# Reshaping a minibinder's interface, swap by swap

The target is a lipocalin/cytosolic fatty-acid binding domain-containing protein from octopus.

Target sequence: MSIDLFRGKWKQGEELPENFEAFMDATGVYKDKRDQVSKIRFITDFDNDGDKWVCKISVEGMPEPKVYIYKFNEAYSSTDLMGTTFTCVVTKVADNKIQETITEWSDSEVITTREVQDDGTMTVVTSCKGVSFSSKFTKV

Starting binder sequence: SEKEKLKKEIEELFKELVKLAKELIKRGDDKKAAAAWLYFFFYADGIAYQAVFGEEADEESLRSAIDFLEDIVEELREELQ

Predicted complex (target, then binder):
């Protein structure tokens, strides 16, 4: 298997992230915001030309994505959708799993892993300081 | 225009949200709270982006995004006190 498993367009599923009830317990405010949060669906589109990767990230209904261009194992600096700056290194963990290590956003690293499962879905886990949430994406 | 004023207000609220969320995550004493704010940052980023850059954003949807972000910023301020 190879990282070519990631190439293509992926849509976030409609299910809530894992640990959502722990979030609701912690803040309470999220209970009345659940409908708004559930409507946001991220779309990722991976492509590559040799060792140069292009990742396009958007939300459903947007005409233009945010574009990230990088090489594995090389730091790049960019911004999230609303312009918050970060530095990122993308590494291969396994043939079906990559890790994105984000720094210079916070004093702590933010780590996102993307893993293509046997059923063809992609599990995306974002973590910081030992806490995490996860989402499932399907290829379209 | 009124839409541009509302979009600028959303951008300022999101900057404040980022500042407060980073501070709560940095403290790190309550893993459930830190997880909630990490999650909320990513989804609020999407909500704010959709509101500001969506071609069909109208004044009502911009005001709805502002109300959403104000509520979250208020909760973060309370958590940090």

However plausible they look, all structures and binding effects here are computed predictions, not measurements.

## 1. F14->L/F42->L/E55->A

In the starting binder, F14 rests on target M82, F42 on target T126 and F133, and loop residue E55 on target P63. Versus the running best, here the start, this variant is predicted to bind far worse. No reliable bound structure emerges. Losing aromatic surface may matter, but no single swap can be blamed.

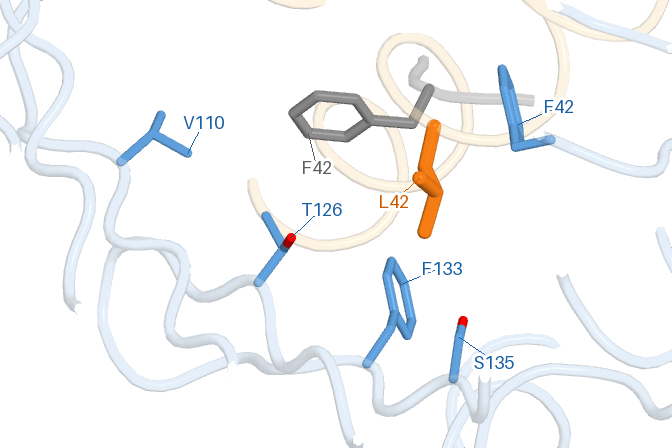
Binder swap F42->L, with the old side chain gray, the new one orange, and target residues including T126 and F133 blue. The close-ups each come from a single predicted structure, whose polar contacts are dashed; the description keeps to bonds found in a majority of the models.

## 2. F14->V/F40->R/G54->I

Binder F14 contacts target M82, F40 lies against target Y30 and V37, and G54 grazes target M62. The short version: likely much worse binding. The binder cannot be placed with confidence. Arginine may be costly where a nonpolar ring sat, and F14 has again been shrunk.

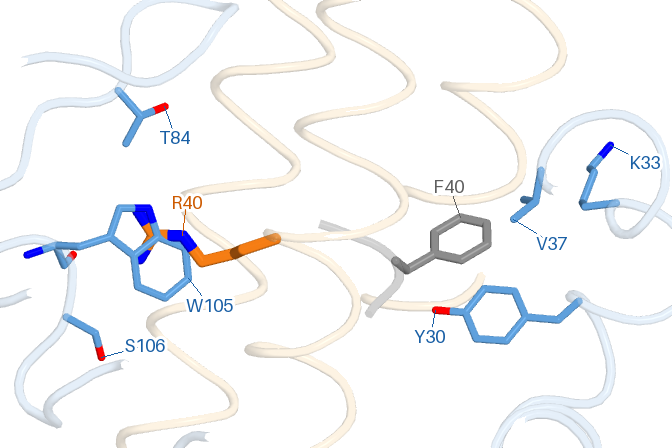
F40->R, overlaid on the earlier design's pose, with target Y30, K33 and V37.

## 3. A34->L/D45->S/F68->N

Binder A34 brushes target V131, and F68 covers target K33, Q36 and V37. Binder D45 hydrogen-bonds to the target backbone at L81 and M82, despite the like charge of target D80 nearby. The binder bearing these swaps is predicted to engage the target far less tightly than the running best does.

L34 now presses on target V131 and N68 hydrogen-bonds to target Q36, but S45 makes no lasting contact. The lost backbone bonds and aromatic packing probably outweigh the gains.

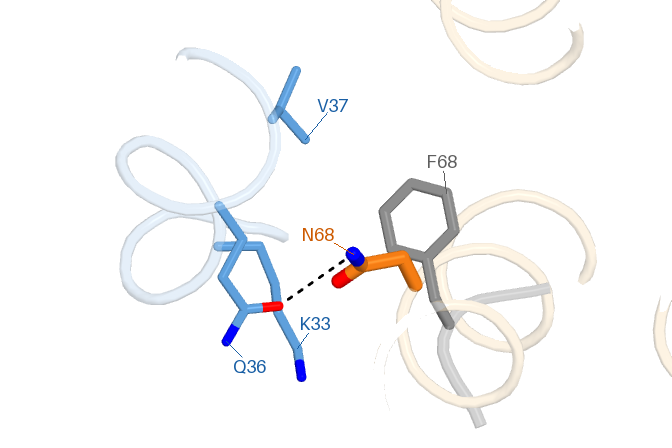
F68->N beside target K33, Q36 and V37.

## 4. W37->A/F40->V/F41->W/D71->E

Binder W37 and F40 both touch target Y30, F41 leans on target W105, and D71 forms a salt bridge with target K33. With these swaps, modelled binding drops.

W41 reaches target F86, I102 and W105, A37 and V40 also meet that tryptophan, and the salt bridge survives. However, binder Y43 loses its hydrogen bond to target Q12 and some packing, so the cost may lie partly at an unchanged residue.

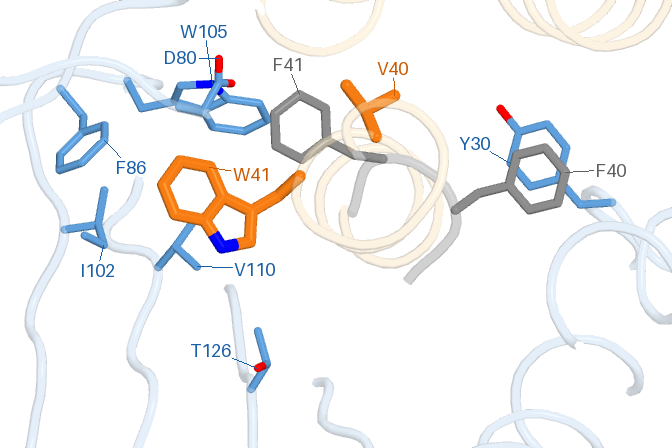
F41->W/F40->V with target Y30, F86, I102 and W105.

## 5. A35->G/I47->K/F53->Y

On the binder's second helix, A35 meets target F23 and V131, I47 meets target I40, and F53 skims target M62 and M82. Versus the running best, this variant is predicted to bind far worse. Its placement is uncertain. Glycine may loosen the helix, and lysine may suit a greasy neighbor poorly.

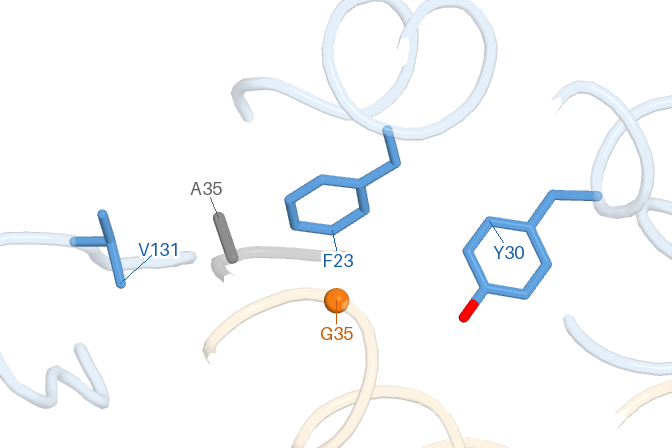
A35->G, overlaid on the earlier design's pose, with target F23, Y30 and V131.

## 6. Q50->L/F68->S/E75->M

Binder Q50 hydrogen-bonds to the backbone of target E60, F68 spans target K33, Q36 and V37, and E75 touches target V29. In short, expect much worse binding.

L50 lies against target V59 and G61 without the hydrogen bond, S68 hardly reaches the target, and M75 keeps the same partner. Losing that bond or the F68 ring could explain the fall.

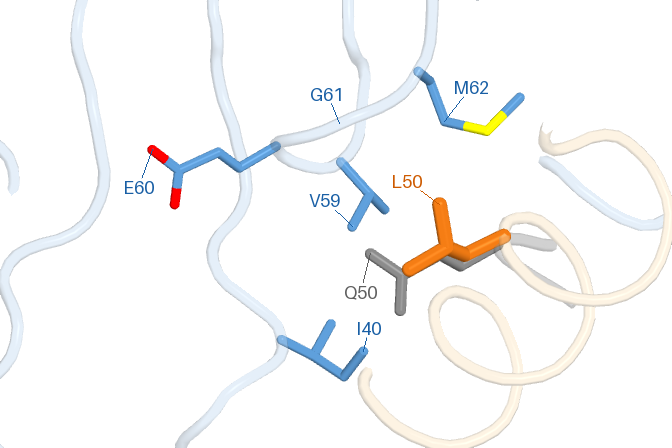
Q50->L near target V59, E60 and G61.

## 7. L38->Y/F41->Y/D45->E/I72->L

Binder L38 contacts target T126, S127 and F133, and F41 contacts target W105. D45 holds the target backbone at L81 and M82, while I72 grazes target V29. This binder is predicted to engage the target about as tightly as the running best does, and the swaps are not kept.

Y38 meets target V110, C128 and F133, L72 meets target Y30, and Y41 hydrogen-bonds to target D80. E45 retains the bond to target L81 but lets go of M82. Gains and losses may cancel.

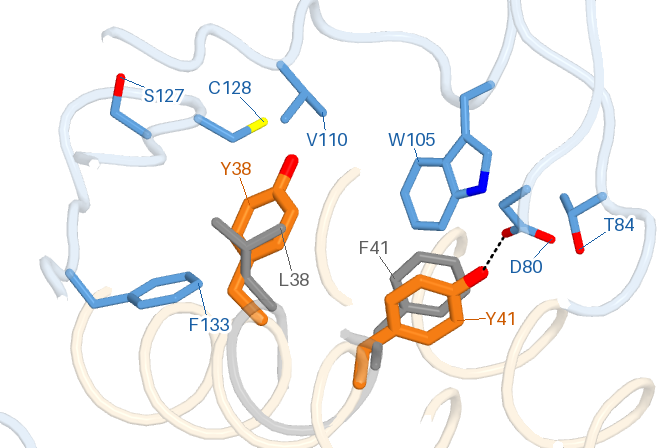
L38->Y/F41->Y with target D80, W105, V110, C128 and F133.

## 8. K22->I/I25->Y/Q50->M

On the binder's first helix, K22 hydrogen-bonds to the backbone of target W105, and I25 sits against target W105 and K129. Q50 bonds to the backbone of target E60. With these swaps, modelled binding drops sharply. There is no dependable structure to inspect, though tyrosine may crowd its site, and neither isoleucine nor methionine can donate a side-chain hydrogen bond.

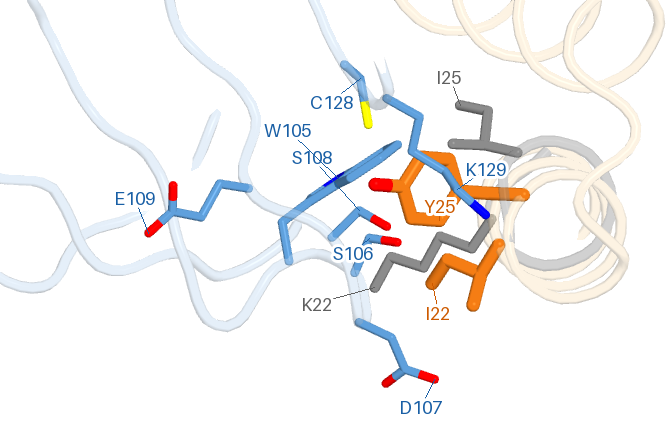
I25->Y/K22->I, overlaid on the earlier design's pose, with target W105, D107 and K129.

## 9. K32->T/F41->Y/A48->Y/F53->Y

Binder F41 touches target W105, and A48 tucks against target M82. K32 only brushes target A26, as F53 does target M62 and M82. This variant's computed binding is far weaker than that of the running best, with no convincing bound arrangement. Since variant 7 tolerates Y41, suspicion falls on the other swaps, particularly a bulky ring replacing A48.

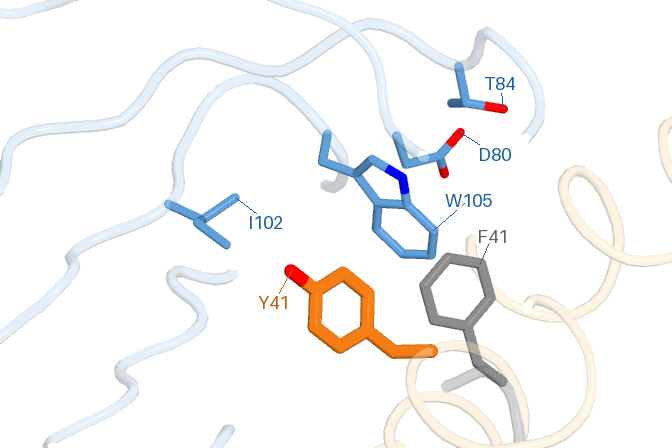
F41->Y with target D80, T84, I102 and W105.

## 10. K31->A/A36->I/I47->V

Binder K31 lies along target V131, A36 against target F23 and Y30, and I47 against target I40. Versus the running best, this variant is predicted to bind worse.

A31 nearly loses target V131, I36 meets target T27 instead of the aromatic rings, and V47 keeps its partner. Poorer packing is a plausible cause.

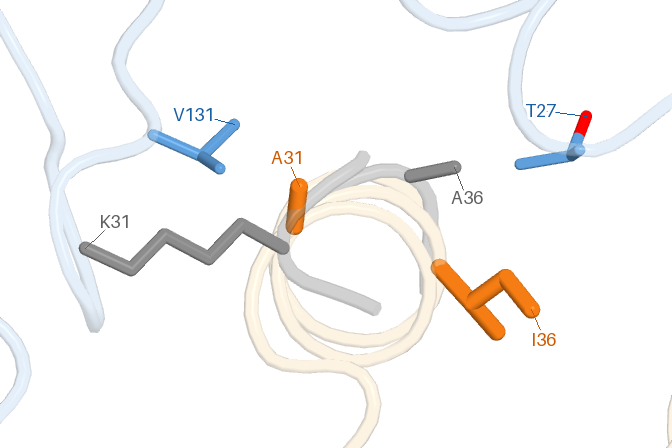
A36->I/K31->A with target T27 and V131, the old binder overlaid on the new pose.

## 11. W37->F/F42->Q/G46->A

Binder W37 rests on target Y30, and binder F42 on target T126 and F133. G46 scarcely reaches target I40, F42, V59 and L81. The short version: likely better binding. All three swaps enter the running best.

A46 settles against target F42, Q42 keeps contact with target F133, and F37 only grazes the target. Alanine may fill a small hydrophobic gap and steady the helix, although its effect is not isolated.

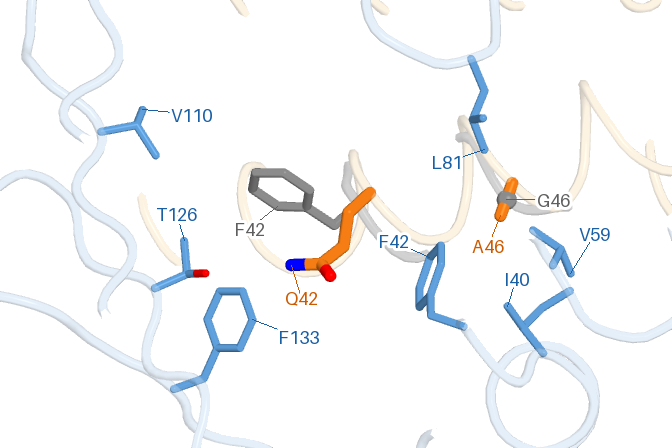
F42->Q/G46->A among target I40, F42, T126 and F133.

## 12. K31->W/D45->Y/A65->T/D71->E

Binder K31 touches target V131, D45 bonds to the target backbone at L81 and M82, A65 skims target Q36, and D71 pairs with target K33. The resulting binder is predicted to engage the target far less tightly than the new running best does. Its contacts cannot be read reliably, but replacing a compact hydrogen-bond acceptor at 45 with a large ring may contribute.

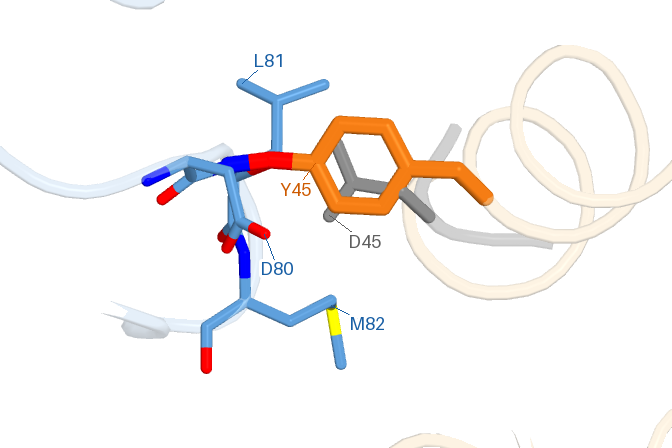
D45->Y beside target D80, L81 and M82.

## 13. K22->R/L38->K/Y39->F/D45->K

In the running best, K22 brushes target T84 and W105, and L38 contacts target W105 and C128. Y39 nestles among target P17, F20, F23 and F133, while D45 sits beside target D80. With these swaps, modelled binding falls steeply.

The binder shifts. R22 bonds to the backbone of target W105, K38 meets target F133, and F39 meets target F20 and M24. K45 forms a salt bridge with target D80 but gives up the backbone bonds. Pairing the charges apparently cannot offset the other changes, including a lysine in nonpolar surroundings at 38.

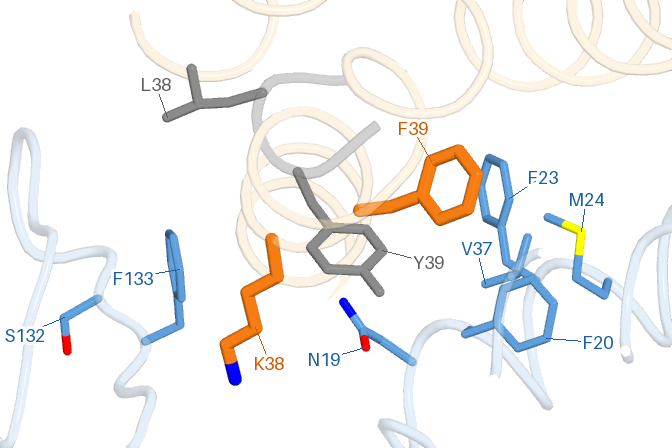
Y39->F/L38->K with target F20, F23, M24 and F133.

## 14. V18->A/Y39->M/F41->Y/S64->E

Binder V18 grazes target T84, and Y39 occupies the target's P17, F20, F23 and F133 cluster. F41 rests on target W105, and S64 hydrogen-bonds to target Q36. This variant's computed binding is stronger than that of the running best, so all four swaps are carried forward.

Y41 keeps its packing and hydrogen-bonds to target D80, T84 and W105. M39 preserves the cluster contacts, A18 stays marginal, and binder E64 holds target Q36 through its own backbone only. The added hydroxyl plausibly helps, though variants 7 and 9 show that Y41 does not guarantee a gain.

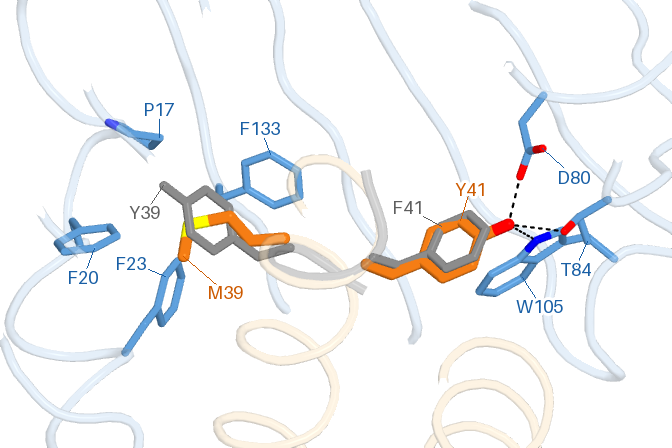
Y39->M/F41->Y with target F20, F23, D80, T84 and W105.

## 15. A33->D/A36->T/Y43->S/D45->R

Binder A33 skims target A26 and T27, and A36 touches target F23. Y43 bonds to target Q12 amid target P17, V37, I40 and F42, while D45 holds the target backbone. In brief, expect far worse binding than the running best's.

T36 keeps its partner, but D33 finds none, S43 trades the tyrosine's network for target F20, and R45 hardly touches the target. The losses at 43 and 45 seem the likeliest causes.

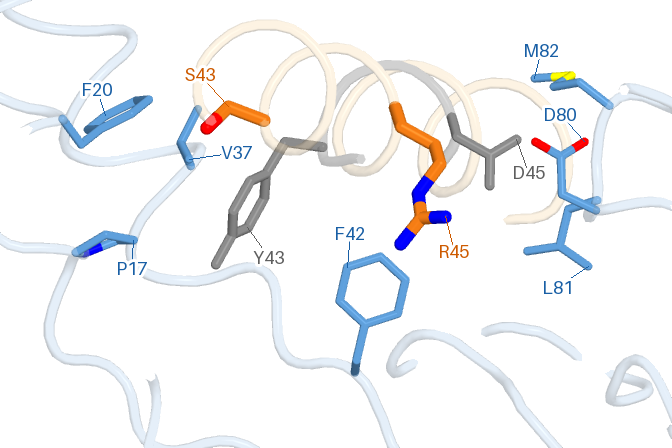
Y43->S/D45->R with target P17, F20, F42 and D80.

## 16. A35->Q/F37->W/D45->W

Binder A35 contacts target V131, F37 now rests on target T27 and V29, and D45 bonds to the target backbone at L81 and M82. Versus the running best, this variant is predicted to bind far worse.

Q35 gains hydrogen bonds to target N19 and S132, while W37 has no stable partner. W45 lies against target F42, K66, D80 and L81 without the backbone bonds, and binder Y41 loses its bond to target T84. Added bulk seems a poor substitute for well-placed polar contacts.

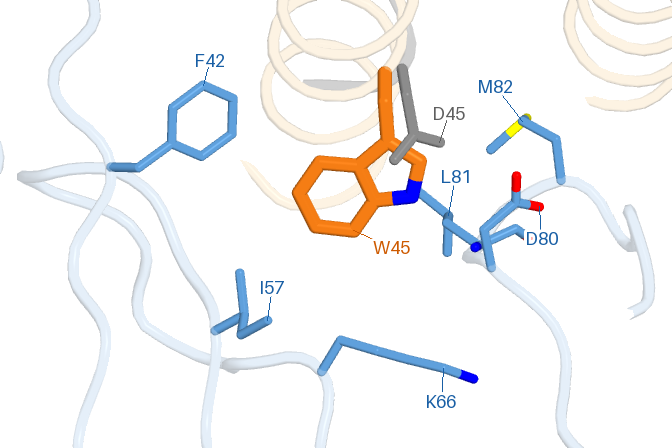
D45->W among target F42, K66, D80 and L81.

## What this target wants

The best design is variant 14, predicted to bind far better than the start, with a confidently modelled interface. It combines W37->F/F42->Q/G46->A with V18->A/Y39->M/F41->Y/S64->E.

Final binder sequence: SEKEKLKKEIEELFKELAKLAKELIKRGDDKKAAAAFLMFYQYADAIAYQAVFGEEADEESLREAIDFLEDIVEELREELQ

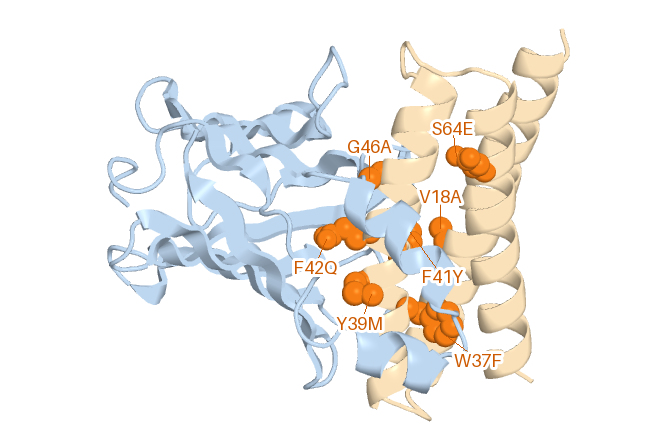
The whole final complex, with the target pale blue, the binder pale orange, and side chains that differ from the start as orange spheres.

Because every variant combines swaps, preferences at single positions remain inferences. The binder's second helix carries most of the interface. There the predictions favor aspartate at 45 to hold the target backbone at L81 and M82, even beside target D80. Glutamate appears tolerable, whereas every variant with another replacement fares far worse.

They also favor tyrosines at binder 41 and 43, which pair ring packing with hydrogen bonds, and nonpolar side chains at 38, 39, 40 and 47, with methionine sufficient at 39. Small alanines suit 35, 36, 46 and 48, and the best design has phenylalanine at 37 and glutamine at 42. On the flanking helices, the predictions support keeping binder F14, I25 and F68.

They disfavor positive charges at binder 38, 40 and 47, shrinking the rings at 14, 43 and 68, and trading the backbone hydrogen bonds of D45 for bulk or a salt bridge.